The target is the Fe-S protein assembly co-chaperone HscB from Phycisphaerales: MQPNPFELLSVPMQFDVDAKALHRAFVQQSAANHPDRFLDPLDQADAADKSAAINKAYLILKNPFDRAAAMIALLADTPIADSKQLPAGLLMEMMEIREELEDAQASKNQAELHRLKQWANEQESQYLQTIAEALNEAATLPASDRSDLLNKATEQLNALRYIQRMLEEFGE

The starting design is a 65-residue minibinder: SSSSKSKKIPAVLEVHAELFGDFVDGLEEAAEEGDMSPEDLLAAAKSFFDANFASLREDLREVLQ

Predicted starting complex, target first:
């Protein structure tokens, strides 16, 4: 069972997050859970644990990739297995791009490295948009009807993570 | 060579510094809106700084191990 970061911060569960609202919720929840507000040592320990959880929840919701993963897990009717499925053809395409990155890095071809990194950034934006659309639609449906959309969002998130790992290898 | 630790320390510090900055932005906005008492703002700050410092120390311990 995972803590619900949207509940911890008392913000709506939706993919689109207003940064000012999130900062405000962060401060409000930190104030509400200060250990010094309680006399009982057990309640003080619970408040300290919740303060740490609030900081972690903020970091999850600030990051769109972690936010998407949290939404997928929360919207699922049953726990989603740790799927590594990728969109059809992505693995083949990524193998080709990885080879191009290796060749460009070995020959110190900065123009080609820039082009490939720009392509990867464009892919990230497209995957995030698809994830947002799938999750926003899934949130409007009964839990029993969300499966196809959540599987799609998971597939897209896996592709996004693959691209991010590739960029880290070649794009400091 | 052993550059892995020297790169991880700045990365840990950057995450916690960013978290600190975001929290300060929230404090300023709450103070400007006036819907939290000064006592509540101080409690929020203490709660955040205590938790953030404990987390920073733990993250650094793992990097330095």
């Amino acid at each position: 069972m995972q803590p619900n970061p949207f509940e911890l911060l008392s913000v709506p569960m939706q993919f689109d997050v207003d940064a000012k609202a999130l900062h405000r919720a962060f401060v409000q929840q930190s104030a509400a859970n200060h250990p010094d507000r309680f006399l009982d040592p057990l309640d003080q320990a619970d408040a300290a644990d919740k303060s740490a959880a609030i900081n972690k929840a903020y970091l999850i919701l600030k990051n769109p990739f972690d936010r998407a993963a949290a939404m997928i897990a929360l919207l699922a009717d049953t726990p989603i297995a740790d799927s590594k499925q990728l969109p059809a053809g992505l693995l083949m395409e990524m193998m080709e791009i990885r080879e191009e990155l290796e060749d460009a890095q070995a020959s110190k071809n900065q123009a080609e490295l820039h082009r490939l990194k720009q392509w990867a950034n464009e892919q990230e934006s497209q995957y995030l948009q698809t994830i947002a659309e799938a999750l926003n639609e899934a949130a409007t449906l009964p839990a029993s009807d969300r499966s196809d959309l959540l599987n799609k969002a998971t597939e897209q998130l896996n592709a996004l993570r693959y691209i991010q790992r590739m960029l880290e290898e070649f794009g400091e | 060579s052993s550059s892995s630790k020297s790169k991880k320390i700045p990365a840990v510090l950057e995450v916690h510094a960013e978290l600190f900055g975001d929290f300060v932005d929230g404090l300023e906005e709450a103070a400007e809106e006036g819907d939290m008492s000064p006592e509540d703002l101080l409690a929020a700050a203490k709660s955040f700084f205590d938790a953030n410092f404990a987390s920073l120390r733990e993250d650094l311990r793992e990097v330095l191990q």

The site is a mostly helical surface formed by two stretches of the target, His23 to Arg37 and Ser51 to Lys62. Target Phe26, Val27, Tyr58 and Leu59 offer hydrophobic surface, with the small Ser30, Ala31 and Ser51 alongside and Arg24, His34, Arg37 and Lys62 around them. The binder covers this area with two helices and their connecting loop. All structures here are computed, and every effect on binding is a prediction drawn from them rather than a measurement. Each step modifies the best design so far, called the parent.

The first step combines Ala30→Gln and Ala44→Glu, and the variant ranks worse. In the parent, binder Ala30 on the first helix only grazes target Arg24 and Val27, while Ala44 on the second sits against target Val27, Ser30 and Ala31. The variant cannot be placed reliably, so its contacts are unknown. A charged glutamate plausibly fits poorly in the space of Ala44, but the two substitutions are not separated.

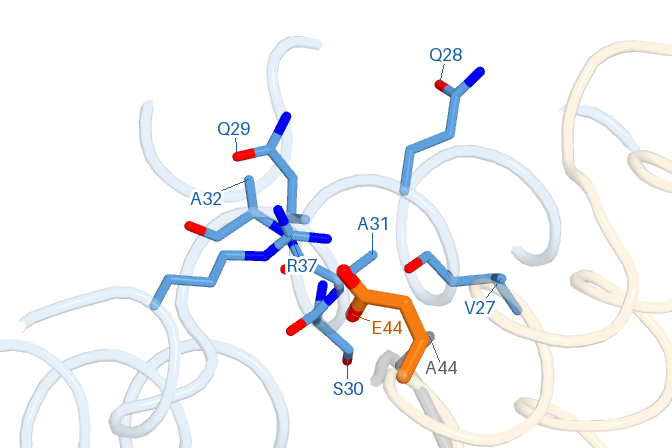
Ala44→Glu, overlaid on the parent's pose near target Val27, Ser30 and Ala31, with the old side chain gray, the new one orange and target residues blue. Throughout, dashed lines are the polar contacts of just the one model drawn; the discussion ignores those that don't recur across predictions.

Phe20→Arg comes out ahead in the prediction and is carried forward. Neither side chain at this first-helix position keeps a steady contact with the target, so the contacts do not explain the gain. One possibility is that a polar, helix-friendly residue suits the binder's own surface better than an aromatic ring.

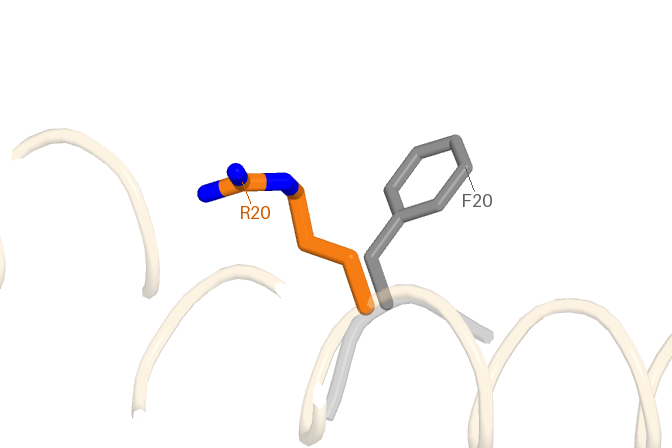
Phe20→Arg, with no target residue close enough to be drawn.

Leu27→Arg with Asp35→Ser is strongly disfavored by the calculation. The parent's Leu27 rests on target Val27, and its loop residue Asp35 lies at the edge of contact with target Arg24. No dependable pose emerges for the variant. Putting a positive charge by a hydrophobic patch and removing a negative one near an arginine could both contribute.

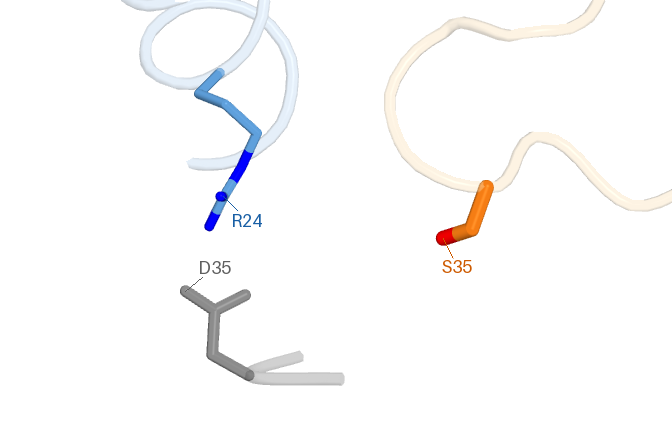
Asp35→Ser, overlaid on the parent's pose beside target Arg24.

With Phe23→Gln, the modelled interaction gets much weaker. Binder Phe23 reaches from the first helix to target Phe26, Val27 and Ser30. Glutamine retains only Phe26 among these and adds a hydrogen bond to target Asn55. Nearby packing also rearranges: binder Leu27 leaves target Val27, and binder Phe48 trades target Asn55 for Val27 and Ser30. A new hydrogen bond seems a poor replacement for a ring that fills the hydrophobic center.

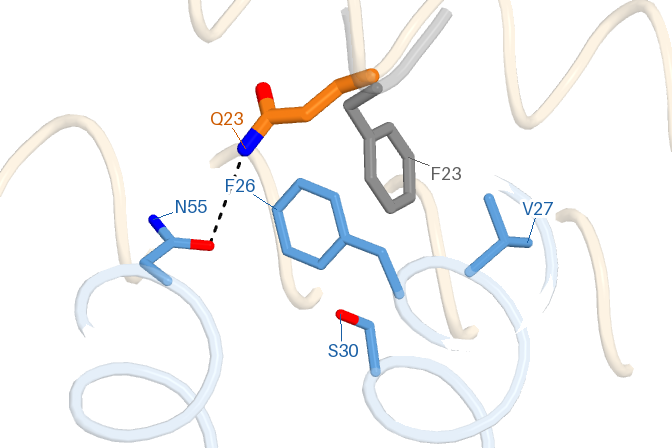
Phe23→Gln among target Phe26, Val27, Ser30 and Asn55.

Asp35→Lys and Ser47→Ala together leave the prediction about level, so the parent stays. Binder Ser47, on the second helix, hydrogen-bonds to target Ser51 and the backbone of target Ser30. Alanine gives up both bonds but still touches target His34, while the lysine in the loop finds no steady partner. The serine's hydrogen bonds appear dispensable, at least in this pairing.

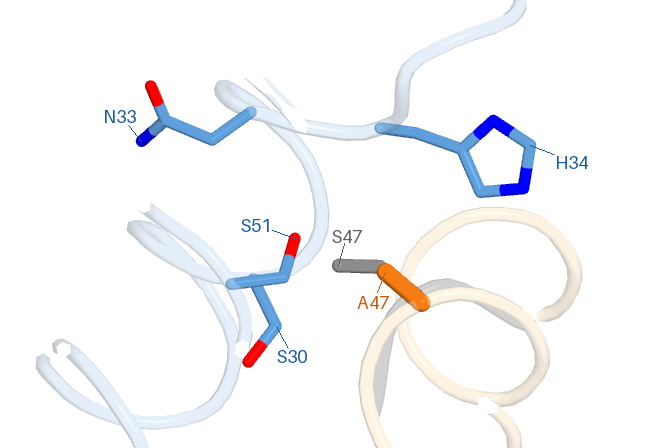
Ser47→Ala with target Ser30, Asn33, His34 and Ser51.

Asp22→Trp ranks far worse. From the first helix, the aspartate lies against target Tyr58, hydrogen-bonds to it and forms a salt bridge with target Lys62. The tryptophan variant has no trustworthy placement on the target. Likely causes are the loss of those polar partnerships and the difficulty of fitting an indole where a short carboxylate sits.

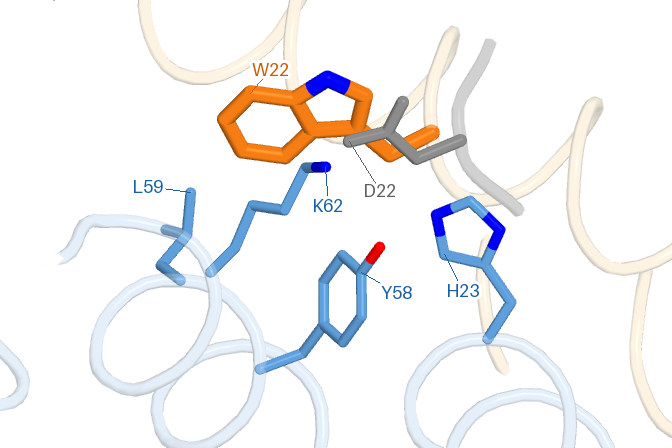
Asp22→Trp with target His23, Tyr58, Leu59 and Lys62.

Arg20→Lys makes little difference to the calculation, and arginine is retained. Neither residue engages the target steadily, although binder Leu19 picks up a contact with target Asn55. Either long, positively charged side chain seems to serve here.

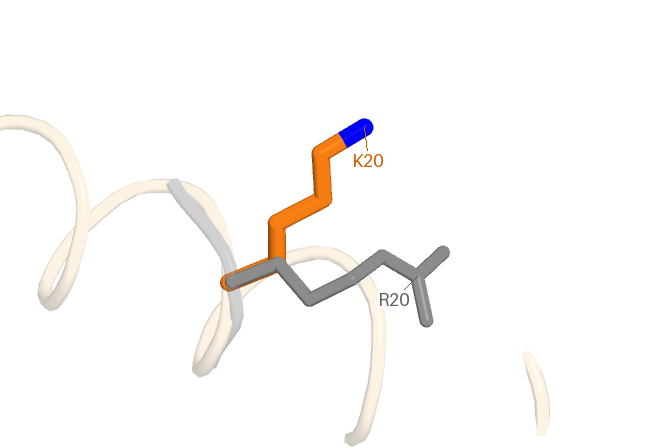
Arg20→Lys, with no target residue near enough to show.

The next step pairs Val15→Ile with Asn52→Phe, and the modelled interaction gets stronger. Both enter the parent. Binder Val15 has no steady target contact, whereas isoleucine, one carbon larger, reaches target Leu59. On the second helix, binder position 52 only brushes target Asn55 before and after. Elsewhere, binder Asp22 gains target His23, while binder Phe23 and Leu27 lose target Ser30 and Val27, respectively. Extra hydrophobic coverage of Leu59 is a reasonable explanation, but neither substitution is tested alone.

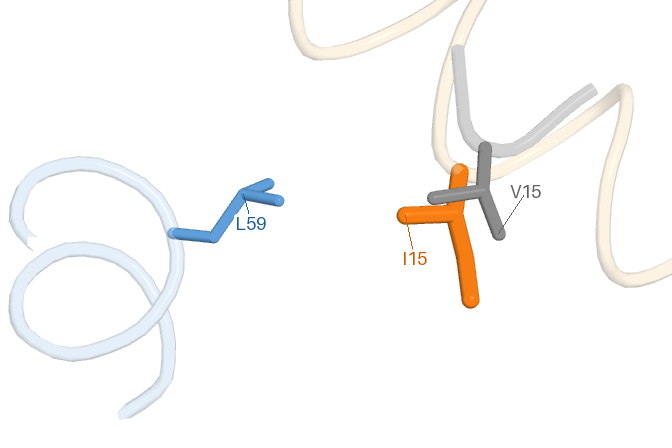
Val15→Ile beside target Leu59.

Ile15→Leu with Leu19→Ser comes out behind in the prediction. Leucine at binder position 15 preserves the contact with target Leu59. Binder Leu19, however, spans target Phe26, Tyr58 and Leu59, and serine reaches only Tyr58. The salt bridge from binder Glu18 to target Lys62 also disappears, as does the hydrogen bond from binder Ser47 to target Ser51. Uncovering the hydrophobic patch is the likelier cost, though the paired change leaves this uncertain.

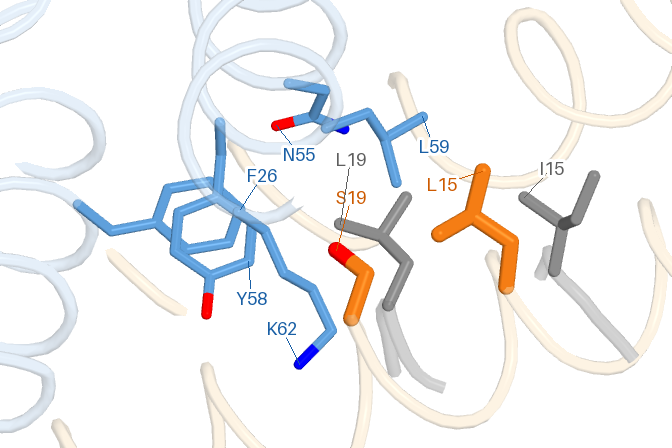
Leu19→Ser and Ile15→Leu with target Phe26, Asn55, Tyr58, Leu59 and Lys62.

After Asp25→Asn and Lys46→Ser, the ranking is essentially unchanged, and neither is kept. Binder position 25 loses a marginal contact with target His23. On the second helix, serine replaces the lysine's packing against target His34 with a hydrogen bond, while binder Ser47 loses its bond to target Ser51. These small exchanges may cancel out or simply matter little.

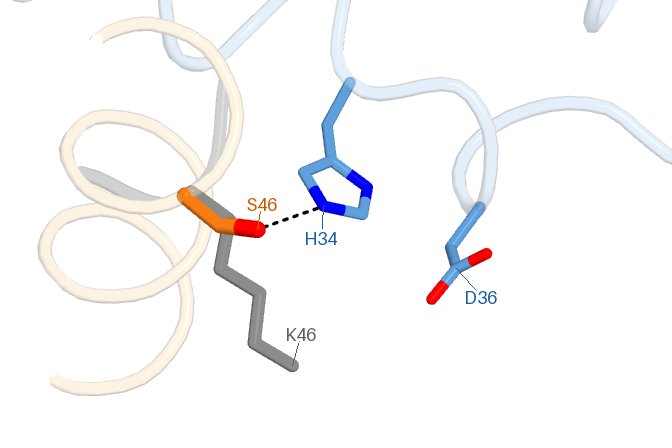
Lys46→Ser near target His34 and Asp36.

Ala30→Val ranks about even with the parent and is not adopted. The alanine now rests against target Arg24. Valine keeps that contact and adds target Val27, and binder Met36 gains target Ala31. There is evidently room for a branched side chain, but the added contacts bring no clear predicted benefit.

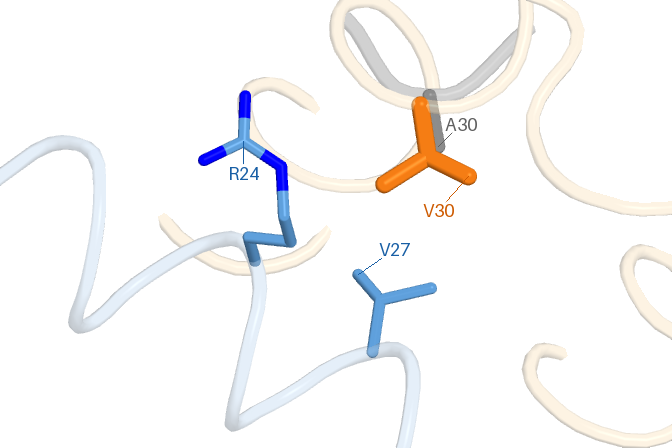
Ala30→Val beside target Arg24 and Val27.

Asp22→Ser is disfavored by the calculation. Serine still touches target Tyr58 and hydrogen-bonds to it, but loses the salt bridge to target Lys62 and the contact with target His23. Since a small neutral residue and the bulky tryptophan both fall behind, the negative charge probably matters at this position.

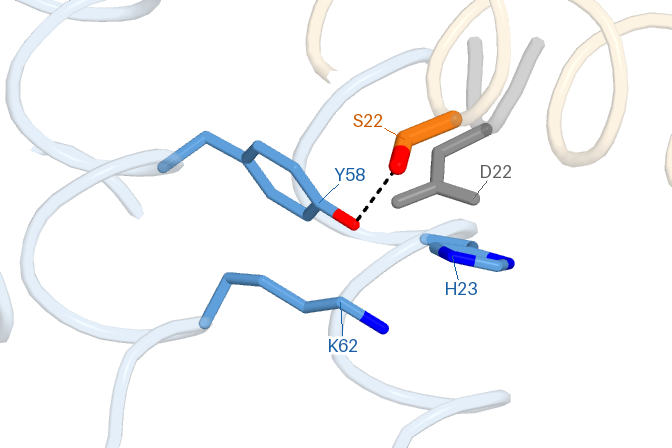
Asp22→Ser with target His23, Tyr58 and Lys62.

Ala51→Lys makes the modelled interaction much weaker. Both side chains lie against target Ser51 and Ala52 from the binder's second helix, so the contacts alone do not account for the drop. The helices may approach too closely here to accommodate a long side chain and keep its charge solvated.

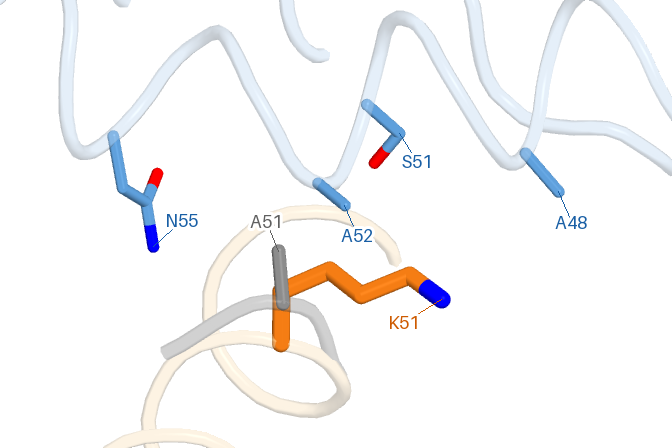
Ala51→Lys with target Ala48, Ser51, Ala52 and Asn55.

Met36→Phe together with Ser47→Arg falls far behind in the prediction. In the binder's loop, methionine lies across target Val27 and Gln28, while phenylalanine meets only Gln28. Arginine exchanges the serine's hydrogen bonds and close packing for glancing contacts. Binder Asp40 also loses its salt bridge to target Arg37, and binder Ala30 and Ala44 lose target Arg24 and Val27, respectively. This pattern suggests that added bulk pries the surfaces apart, though either substitution could be responsible.

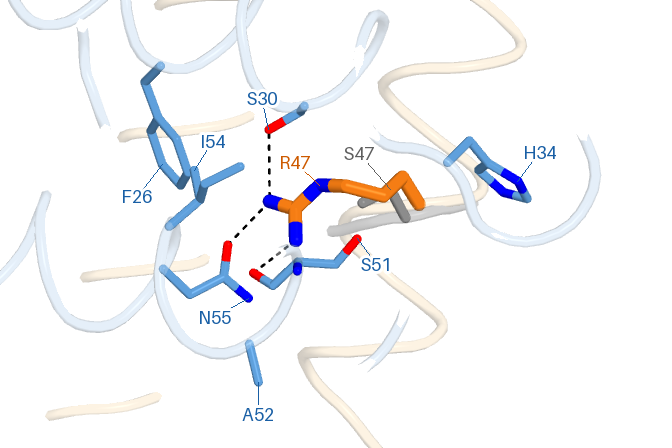
Ser47→Arg with surrounding target residues, including Phe26, Ser30, His34 and Ser51.

Leu19→Ile with Arg20→Leu ranks worse. Isoleucine meets the same target residues as leucine, namely Phe26, Tyr58 and Leu59, and binder position 20 remains without a steady partner. Binder Ile15 loses target Leu59 as binder Leu27 regains target Val27. Branching nearer the backbone may alter the fit at position 19. A cost from leucine at position 20 would also agree with the earlier preference for a charged residue over phenylalanine.

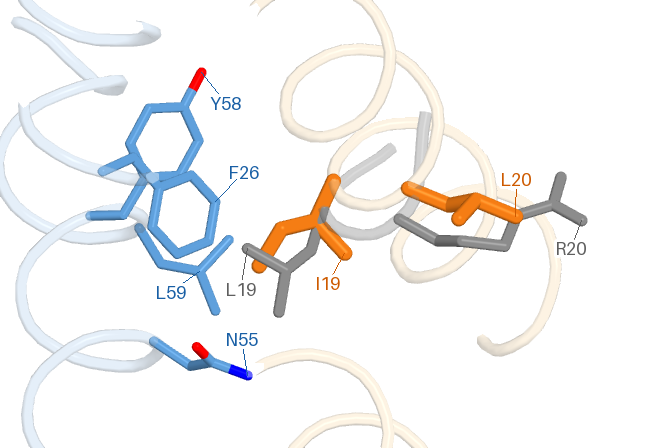
Leu19→Ile and Arg20→Leu with target Phe26, Asn55, Tyr58 and Leu59.

Gly26→Ala and Ala43→Phe are jointly favored by the calculation, giving a new parent. Both original residues only skim the target. Alanine now sits against target His23 and may also steady the first helix, while phenylalanine extends from the second helix across target Ala31, His34 and Arg37. Binder Glu29 gains a hydrogen bond to target His23, although some contacts lapse, including binder Ile15 with target Leu59 and binder Phe23 with target Val27. Both substitutions plausibly fill unused space, and their separate shares are unknown.

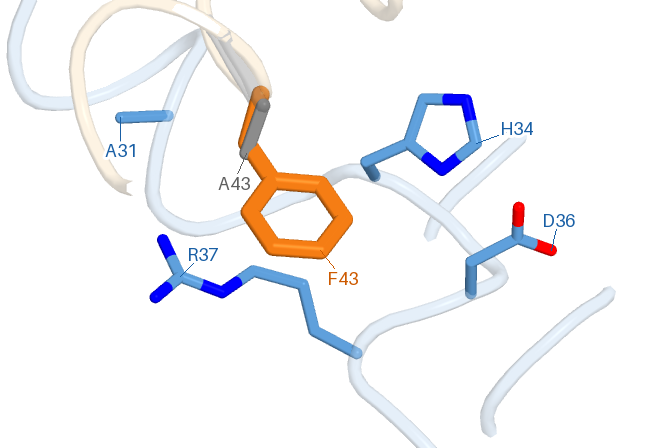
Ala43→Phe with target Ala31, His34, Asp36 and Arg37.

His16→Asn with Asp25→Glu leaves the modelled interaction about the same, so the parent stands. Binder position 16 has no steady target contact in either form. The longer glutamate settles against target His23, which aspartate only grazes, but that contact appears to add little.

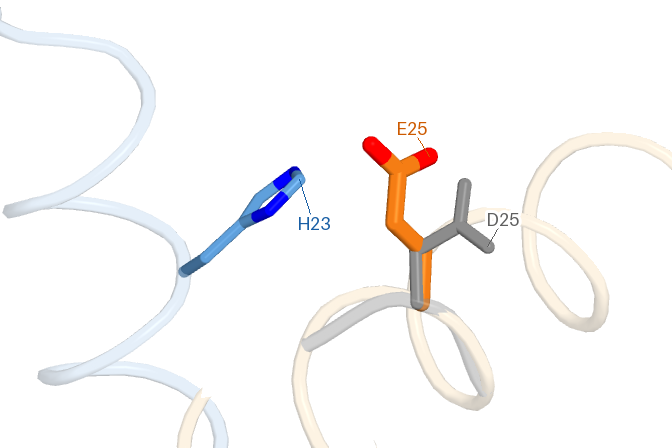
Asp25→Glu beside target His23.

The best design carries Val15→Ile, Phe20→Arg, Gly26→Ala, Ala43→Phe and Asn52→Phe. It ranks far better than the start, and its interface is predicted with confidence.

Its sequence is: SSSSKSKKIPAVLEIHAELRGDFVDALEEAAEEGDMSPEDLLFAAKSFFDAFFASLREDLREVLQ

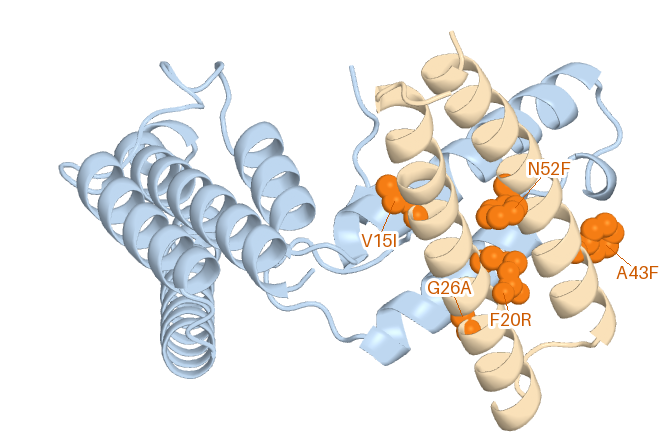
The whole final complex, with the target pale blue, the binder pale orange and side chains that differ from the start as orange spheres.

Against this target, the predictions favor a hydrophobic center with matching charges around it. Binder Leu19, Phe23 and Phe48 gather on target Phe26, with Leu19 also covering target Tyr58 and Leu59, and binder Met36 lies over target Val27. Among these, Phe23 has the most direct support. Binder position 22 is best as aspartate among the residues tried, pairing with target Tyr58 and Lys62. Binder Glu18, Asp35 and Asp40 form salt bridges with target Lys62, Arg24 and Arg37, respectively, though their individual worth is untested.

Along the binder's second helix, the predictions favor small residues at the close approaches: alanine at 51 and, judging from paired changes, alanine at 44 and serine or alanine at 47. Added nonpolar bulk is favored at some loosely contacting positions, as in the pairs Ile15 with Phe52 and Ala26 with Phe43. Away from the interface, binder position 20 does best with arginine or lysine. The changes to avoid are polar replacements in the hydrophobic center, loss of the acid at position 22, and long charged side chains where the helices lie close together.